The binder covers a patch of strands and loops on a fascin-like domain-containing protein from Terrisporobacter, where hydrophobic side chains lie among lysines, arginines and aspartates. It is a 66-residue minibinder with three helices.

Target: MSIESREPVIQVGPGPASQPWIIPGPGPVIPPFPTETEPGPVIPPGQDIPRVKIKSLFSNAFIIVGYDEVLYAVGAIPQQGETFRIIPINNYQVKLRIVGGQFVRIDYNGALVADANKNNATIFNIFRTGYMEFSLMAPQGKYVNVKQRDNMLVARSEYAGPRTRFKFRMVD

Starting binder: DEEEDFKDDGDPAYFRRQYRRLLRLLARIPDPDERRAVFFFFGPFAGDLPAADQRAFLAEFGLSFD

Modelled complex:
Amino acid sequence: MSIESREPVIQVGPGPASQPWIIPGPGPVIPPFPTETEPGPVIPPGQDIPRVKIKSLFSNAFIIVGYDEVLYAVGAIPQQGETFRIIPINNYQVKLRIVGGQFVRIDYNGALVADANKNNATIFNIFRTGYMEFSLMAPQGKYVNVKQRDNMLVARSEYAGPRTRFKFRMVD
Amino acid sequence: DEEEDFKDDGDPAYFRRQYRRLLRLLARIPDPDERRAVFFFFGPFAGDLPAADQRAFLAEFGLSFD
Repeated sequence: MSIESREPVIQVGPGPASQPWIIPGPGPVIPPFPTETEPGPVIPPGQDIPRVKIKSLFSNAFIIVGYDEVLYAVGAIPQQGETFRIIPINNYQVKLRIVGGQFVRIDYNGALVADANKNNATIFNIFRTGYMEFSLMAPQGKYVNVKQRDNMLVARSEYAGPRTRFKFRMVD
Repeated sequence: DEEEDFKDDGDPAYFRRQYRRLLRLLARIPDPDERRAVFFFFGPFAGDLPAADQRAFLAEFGLSFD
């Protein structure tokens, strides 16, 4: 296979492409990881980092911050979705921050909670899984997914399955 | 704000709008090193855009990243 360079297929066709290679089930297939063949720049703290809305491709809903400060993928329209900055640390690691608010960390149960300061924010590995699409992995190697029961974001998945796919859109 | 920012039907025009929005943001960044870093992190997400389109959009905003 299929291993050293997964991205070239995705980079090819313009036009309405079928989904990239999404393999259901607990296969050994890793989601498309961004290949980092060149050293990533050191990215200063981003005053000018794009503001984005984030949508789960599993629940087809925008991420909101609940009253408990936990993230849920339940926003039905973009206006309900929270606005984030995806703050690059390097080419493959990010912090998440609510615009005008707190950073995101992972609590002791694995839930994503928007109550952190800069120093306590979780550093996620980010993987580009398609056009404007990504998955996040927590430091212990657990992917962020959306729980089927309540659409809570949790870092509990050992595999990059369909519930770990998110899409972002830049907003002004 | 553009109404179609949040409609994602796999429309190629959607990816062009997102790329142009990124470039519009980058054009406002005065520090060229920061501008380059943001471009190299976020640009690949729109990687299905043909190279000629990318060059034309870069020229439209007066941007160059070597």

Every structure and change in binding here is predicted, not measured. Each candidate mutates the incumbent, the best design so far, and is compared with it.

## Candidate 1: A37Q

Is A37Q predicted to bind better or worse than the starting design?

Result: Neither; about the same. In helix 3, A37 rests against the target's P41 and I43. Glutamine only grazes I43, and the binder's D8 loses its salt bridge to target K167. These contacts appear to matter little. The start remains the incumbent.

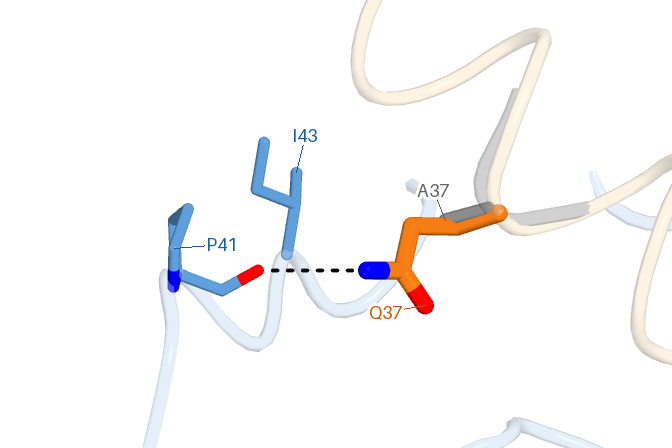
A37Q near target P41 and I43, with the old side chain gray, the new one orange and target residues blue. Throughout, dashed lines are the polar contacts of just the one model drawn; a bond that most other predictions lack is treated as absent in the text.

## Candidate 2: L22V

Does L22V improve predicted binding?

Result: No, it is a regression. L22, in helix 2, leans on target M170. The variant has no reliable pose, but the shorter valine may fail to reach that methionine, and it suits a helix less well.

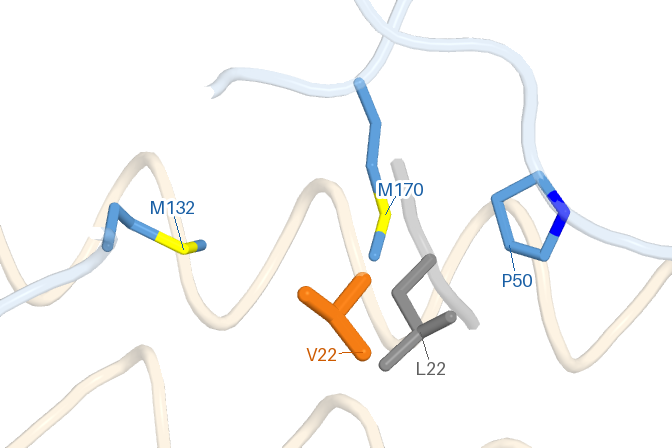
L22V beside target P50, M132 and M170.

## Candidate 3: F45V and D48M

With F45V and D48M, is the binder expected to become less sticky?

Result: Yes, less sticky. F45, in helix 3, nestles against target R128, M132 and F168 and shares a backbone hydrogen bond with M132. The binder's loop residue D48 hydrogen-bonds to target Y131. Losing either the ring or the carboxylate could be responsible, and the variant's placement is uncertain.

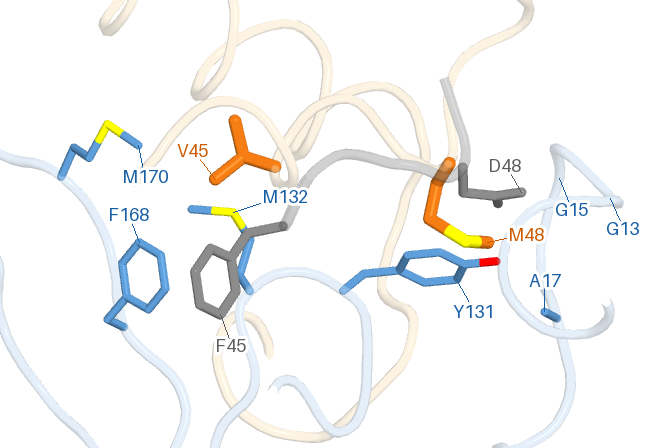
F45V and D48M overlaid near target Y131, M132 and F168.

## Candidate 4: F45G and D48N

Does pairing F45G with D48N favor or disfavor modelled binding?

Result: It disfavors binding, and no clear pose emerges. Asparagine can still hydrogen-bond, whereas glycine removes all side-chain packing and tends to loosen helices. That casts suspicion on F45G without isolating it.

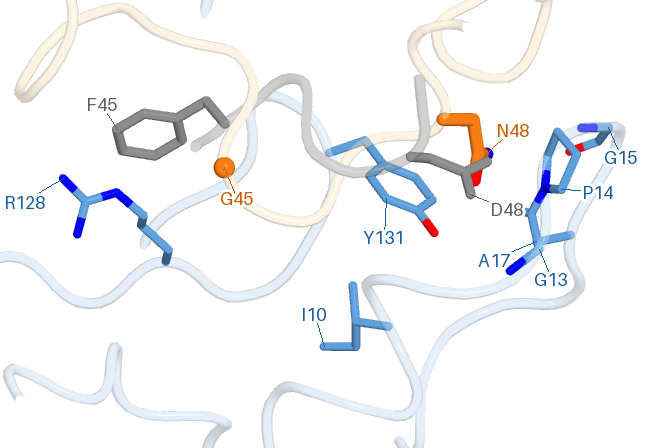
F45G and D48N overlaid near target R128 and Y131.

## Candidate 5: F42R

Would F42R be expected to bind better or worse than the incumbent?

Result: Far worse. From helix 3, F42 touches a hydrophobic cluster of target I49, P50, P88 and F168. Arginine yields no dependable pose, probably because burying a charge among these residues is costly.

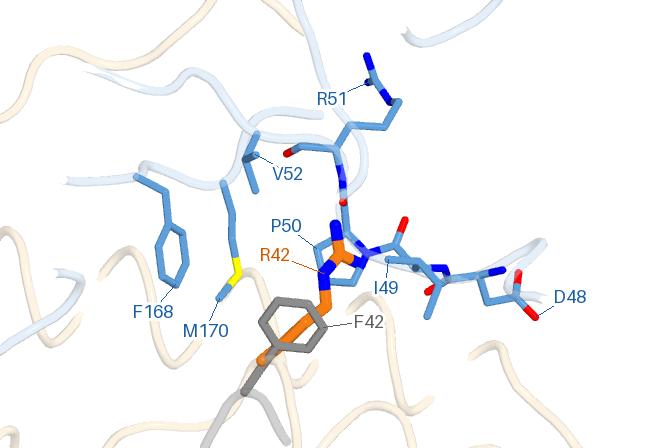
F42R overlaid near target I49, P50 and F168.

## Candidate 6: G10Y and F45Y

Do G10Y and F45Y together improve computed binding?

Result: No, they set it back. The binder's G10 sits in a loop without steady target contact, while F45Y adds a hydroxyl to an interface ring. The loop may need glycine's flexibility, but with the pose unresolved, neither mutation can be singled out.

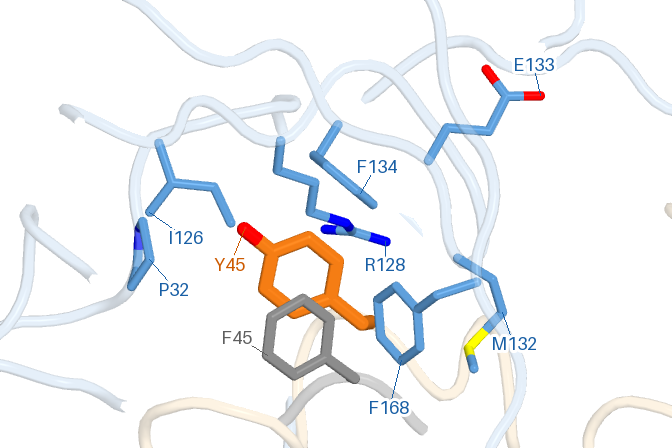
F45Y among target R128, M132 and F168.

## Candidate 7: F45L

Is F45L predicted to make the binder less sticky?

Result: Yes, less sticky, and the complex becomes uncertain. Leucine is hydrophobic too, so this lone mutation suggests that the site formed by target R128, M132 and F168 prefers a broad aromatic ring.

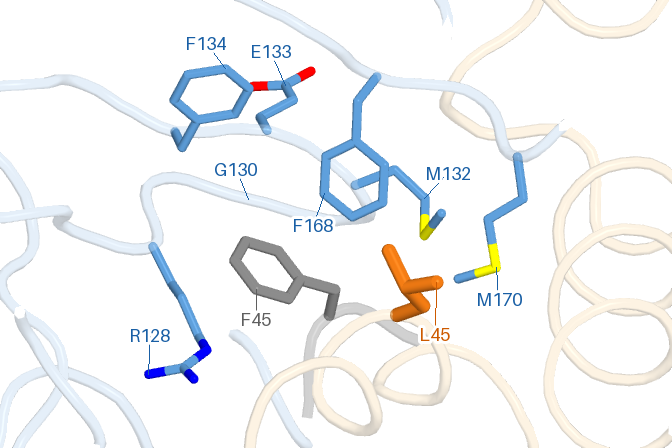
F45L overlaid near target R128, M132 and F168.

## Candidate 8: Q18Y and F41D

Do Q18Y and F41D favor or disfavor predicted binding?

Result: They strongly disfavor it. Q18, in helix 2, lies along target M132, R169 and M170, hydrogen-bonding to the M170 backbone. F41, in helix 3, covers target P88, N91, V94 and I126. No trustworthy pose remains. Aspartate seems ill suited to that largely nonpolar patch, though tyrosine may also disrupt the hydrogen bond.

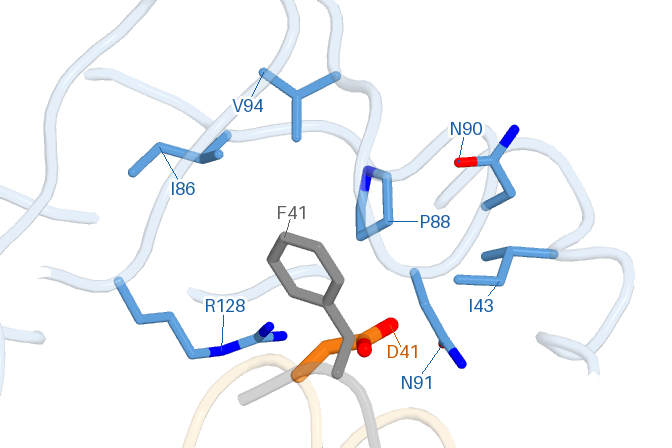
F41D overlaid near target P88, N91 and V94.

## Candidate 9: Q18H

Is modelled binding better or worse with Q18H?

Result: Worse. Histidine is polar, but its rigid ring may not reproduce glutamine's hydrogen bond to the target's M170 backbone. The pose is too uncertain to check this.

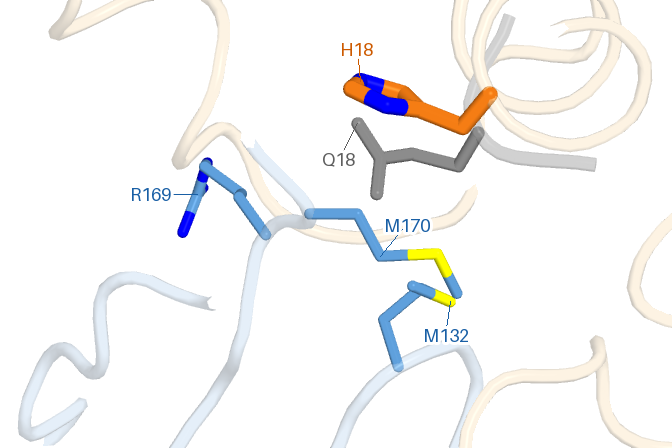
Q18H overlaid near target M132, R169 and M170.

## Candidate 10: F6W

Does F6W represent an improvement in predicted binding?

Result: Yes, a large one. In helix 1, F6 contacts target K53, F62, P78 and R169. Tryptophan keeps these and adds I54, K55, K167 and F168. Its larger ring probably fills the site more fully, lying against the long hydrocarbon stems of the basic residues.

The pose shifts, bringing binder E3 against target P78 and costing some contacts, including binder R21's salt bridge to target D172. F6W is carried forward.

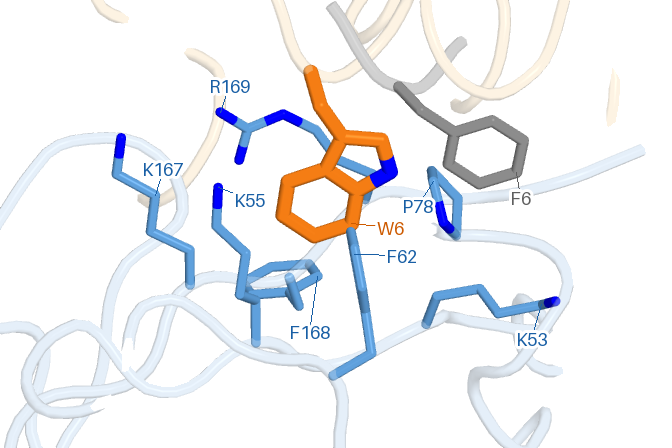
F6W among target K53, K55, F62, P78 and R169.

## Candidate 11: L25M and F41I

With L25M and F41I, does the modelled binder become less sticky?

Result: Yes, much less. In helix 2, methionine keeps L25's contact with target P50 and adds M170. Isoleucine holds target P88 and V94 but loses F41's reach to I43, N91 and I126. The binder shifts, and its Q18 loses the hydrogen bond to target M170. Reduced coverage at position 41 is a plausible cause, though L25M may contribute.

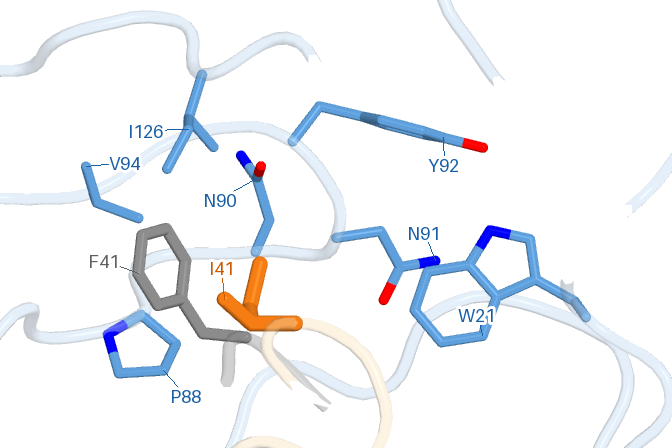
F41I beside target P88, V94 and I126.

## Candidate 12: W6L and A37D

Are W6L and A37D expected to favor or disfavor binding?

Result: They disfavor it heavily, leaving no convincing pose. Leucine probably cannot span tryptophan's site around target K53, F62 and R169, and aspartate puts a charge where A37 touched target I43. Both could hurt.

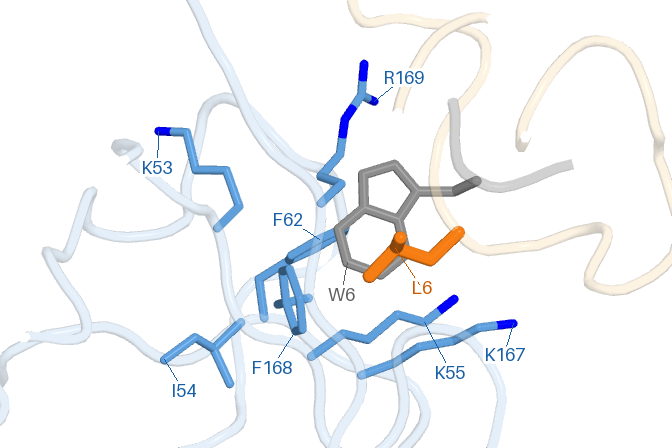
W6L among target K53, F62 and R169.

## Candidate 13: F40D

Is F40D predicted to bind better or worse than the incumbent?

Result: Better. F40, in helix 3, sits against target F33 and P34, whereas aspartate merely brushes target N91. As the pose shifts, binder F41 gains target I86 and binder F42 regains target F168. Removing one ring may let its neighbors settle more snugly. F40D joins F6W in the incumbent.

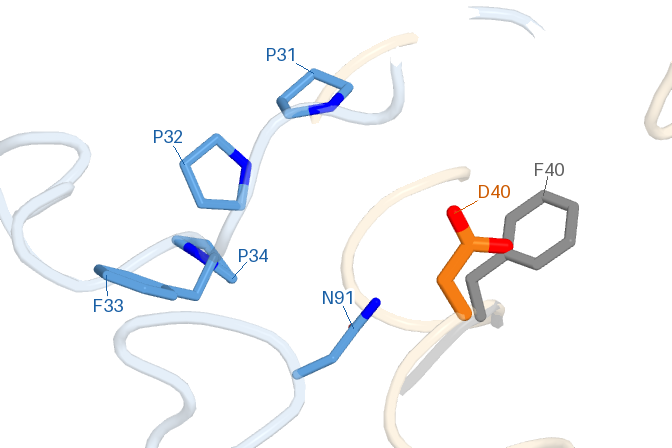
F40D with target F33, P34 and N91.

## Candidate 14: Y14L

Does Y14L improve computed binding?

Result: No; it is neither better nor worse. Y14, in helix 2, has no steady target contact in the incumbent. Leucine picks up target R169 while binder F45 loses target I126, perhaps an even trade. The tyrosine stays.

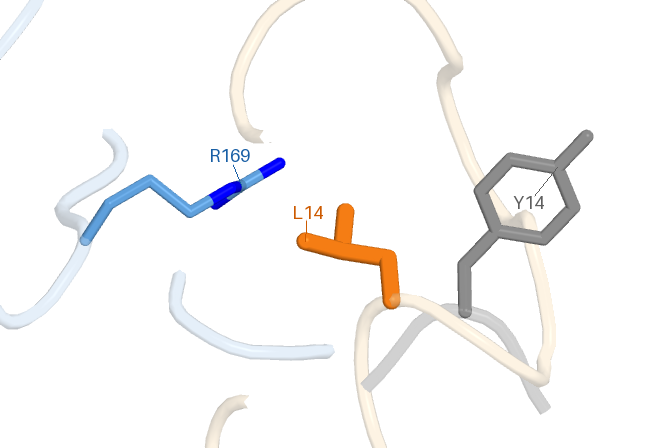
Y14L beside target R169.

## Candidate 15: R21E

Is the binder expected to become less sticky with R21E?

Result: Yes, less sticky. R21, in helix 2, hydrogen-bonds to the target's M170 backbone, while glutamate makes no lasting contact. It cannot donate such a bond and may be repelled by target D172. In the shifted pose, binder Y14 gains a hydrogen bond to target R169, apparently too little to compensate.

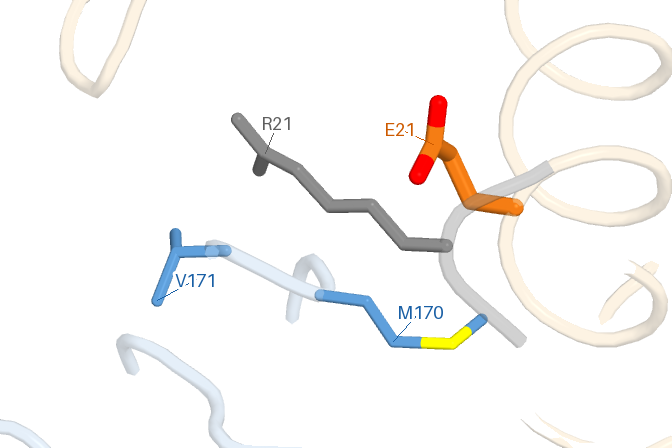
R21E near target M170 and V171.

## Candidate 16: E3W and F45Y

Do E3W and F45Y favor or disfavor modelled binding?

Result: They do neither. In helix 1, tryptophan keeps E3's contact with target P78 and adds I77. Tyrosine loses target I126 but retains F45's other packing and its backbone hydrogen bond. It seems tolerable here, although a gain from E3W could mask a cost. Neither is kept.

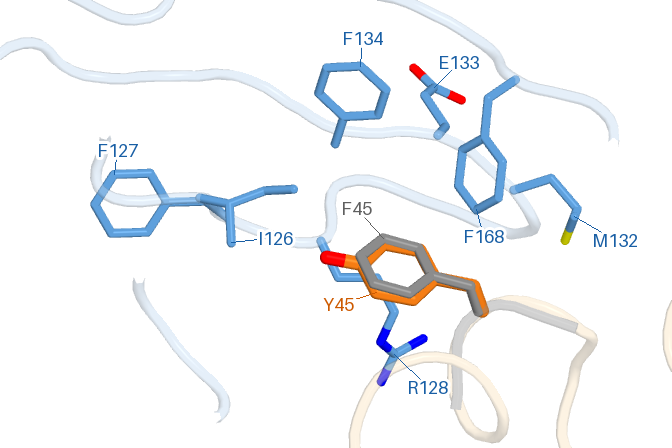
F45Y among target I126, R128, M132 and F168.

## Candidate 17: F15K and L25S

Would F15K with L25S give better or worse predicted binding?

Result: Better. Both sit in helix 2. Lysine keeps F15's contact with target Y131 but drops M132 and R169, and serine still touches target P50. The pose shifts: binder E2, Y14 and F45 gain target V171, Y131 and F134, respectively, and binder E34 moves away from the like-charged target D48. This resettling may explain the gain, which cannot be assigned to either mutation alone. Both are carried forward.

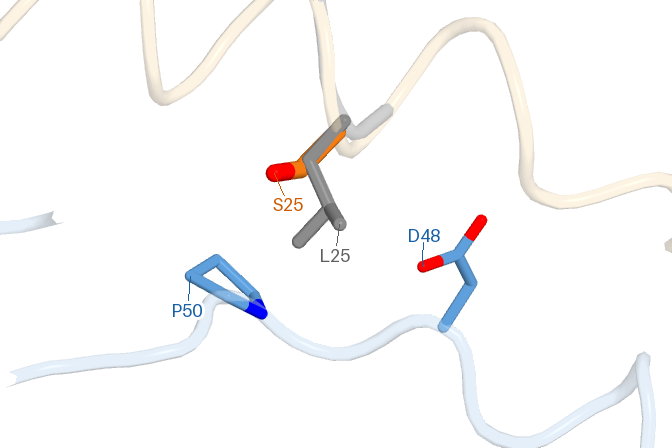
L25S beside target D48 and P50.

## Candidate 18: F41D

Does F41D on its own improve predicted binding?

Result: No, it is a large regression. F41 covers target I86, P88, N91, V94 and I126, and the variant cannot be placed reliably. Here aspartate alone is responsible, probably because it is too small and too charged for this mostly hydrophobic patch.

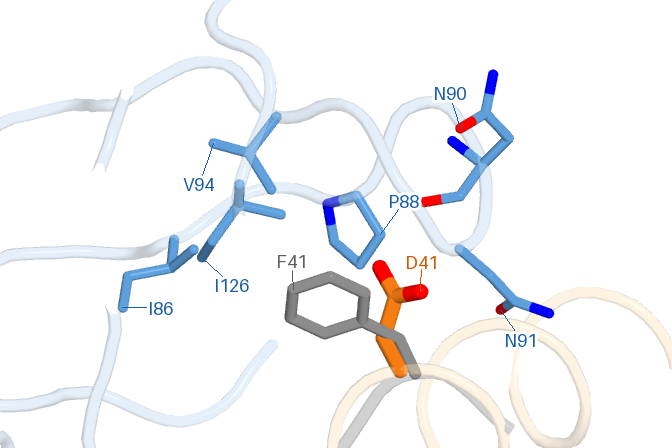
F41D overlaid near target I86, P88, V94 and I126.

## What the target wants

The best design carries F6W, F15K, L25S and F40D. It is predicted to bind far better than the start, with a confidently modelled interface.

Final binder: DEEEDWKDDGDPAYKRRQYRRLLRSLARIPDPDERRAVFDFFGPFAGDLPAADQRAFLAEFGLSFD

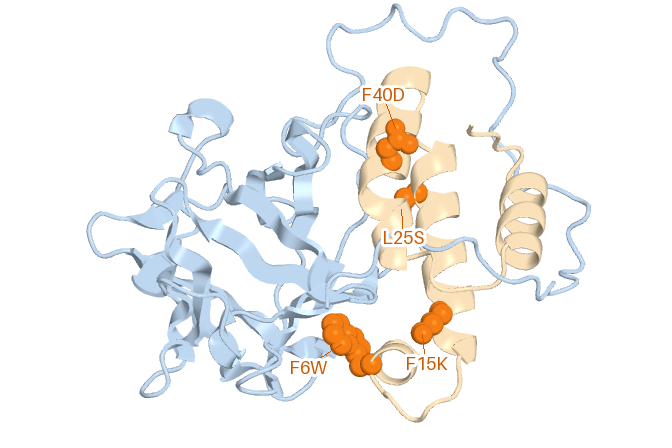
The final complex, with the target pale blue, the binder pale orange and side chains that differ from the start as orange spheres.

The predictions favor aromatic anchors on the binder: tryptophan at 6, beside target K53, F62 and R169, and phenylalanines at 41, 42 and 45, across the patch containing target P88, V94, I126 and F168. Tyrosine may be acceptable at 45. In helix 2, they favor Q18 and R21 for hydrogen bonds to the target's M170 backbone, with L22 packed against the same residue.

They disfavor smaller side chains at the anchors, a charge at binder position 41 or 42, and charge reversal at 21. Yet some hydrophobic contacts are expendable: aspartate at 40, and lysine at 15 together with serine at 25, improve predicted binding, possibly by letting the anchors seat better.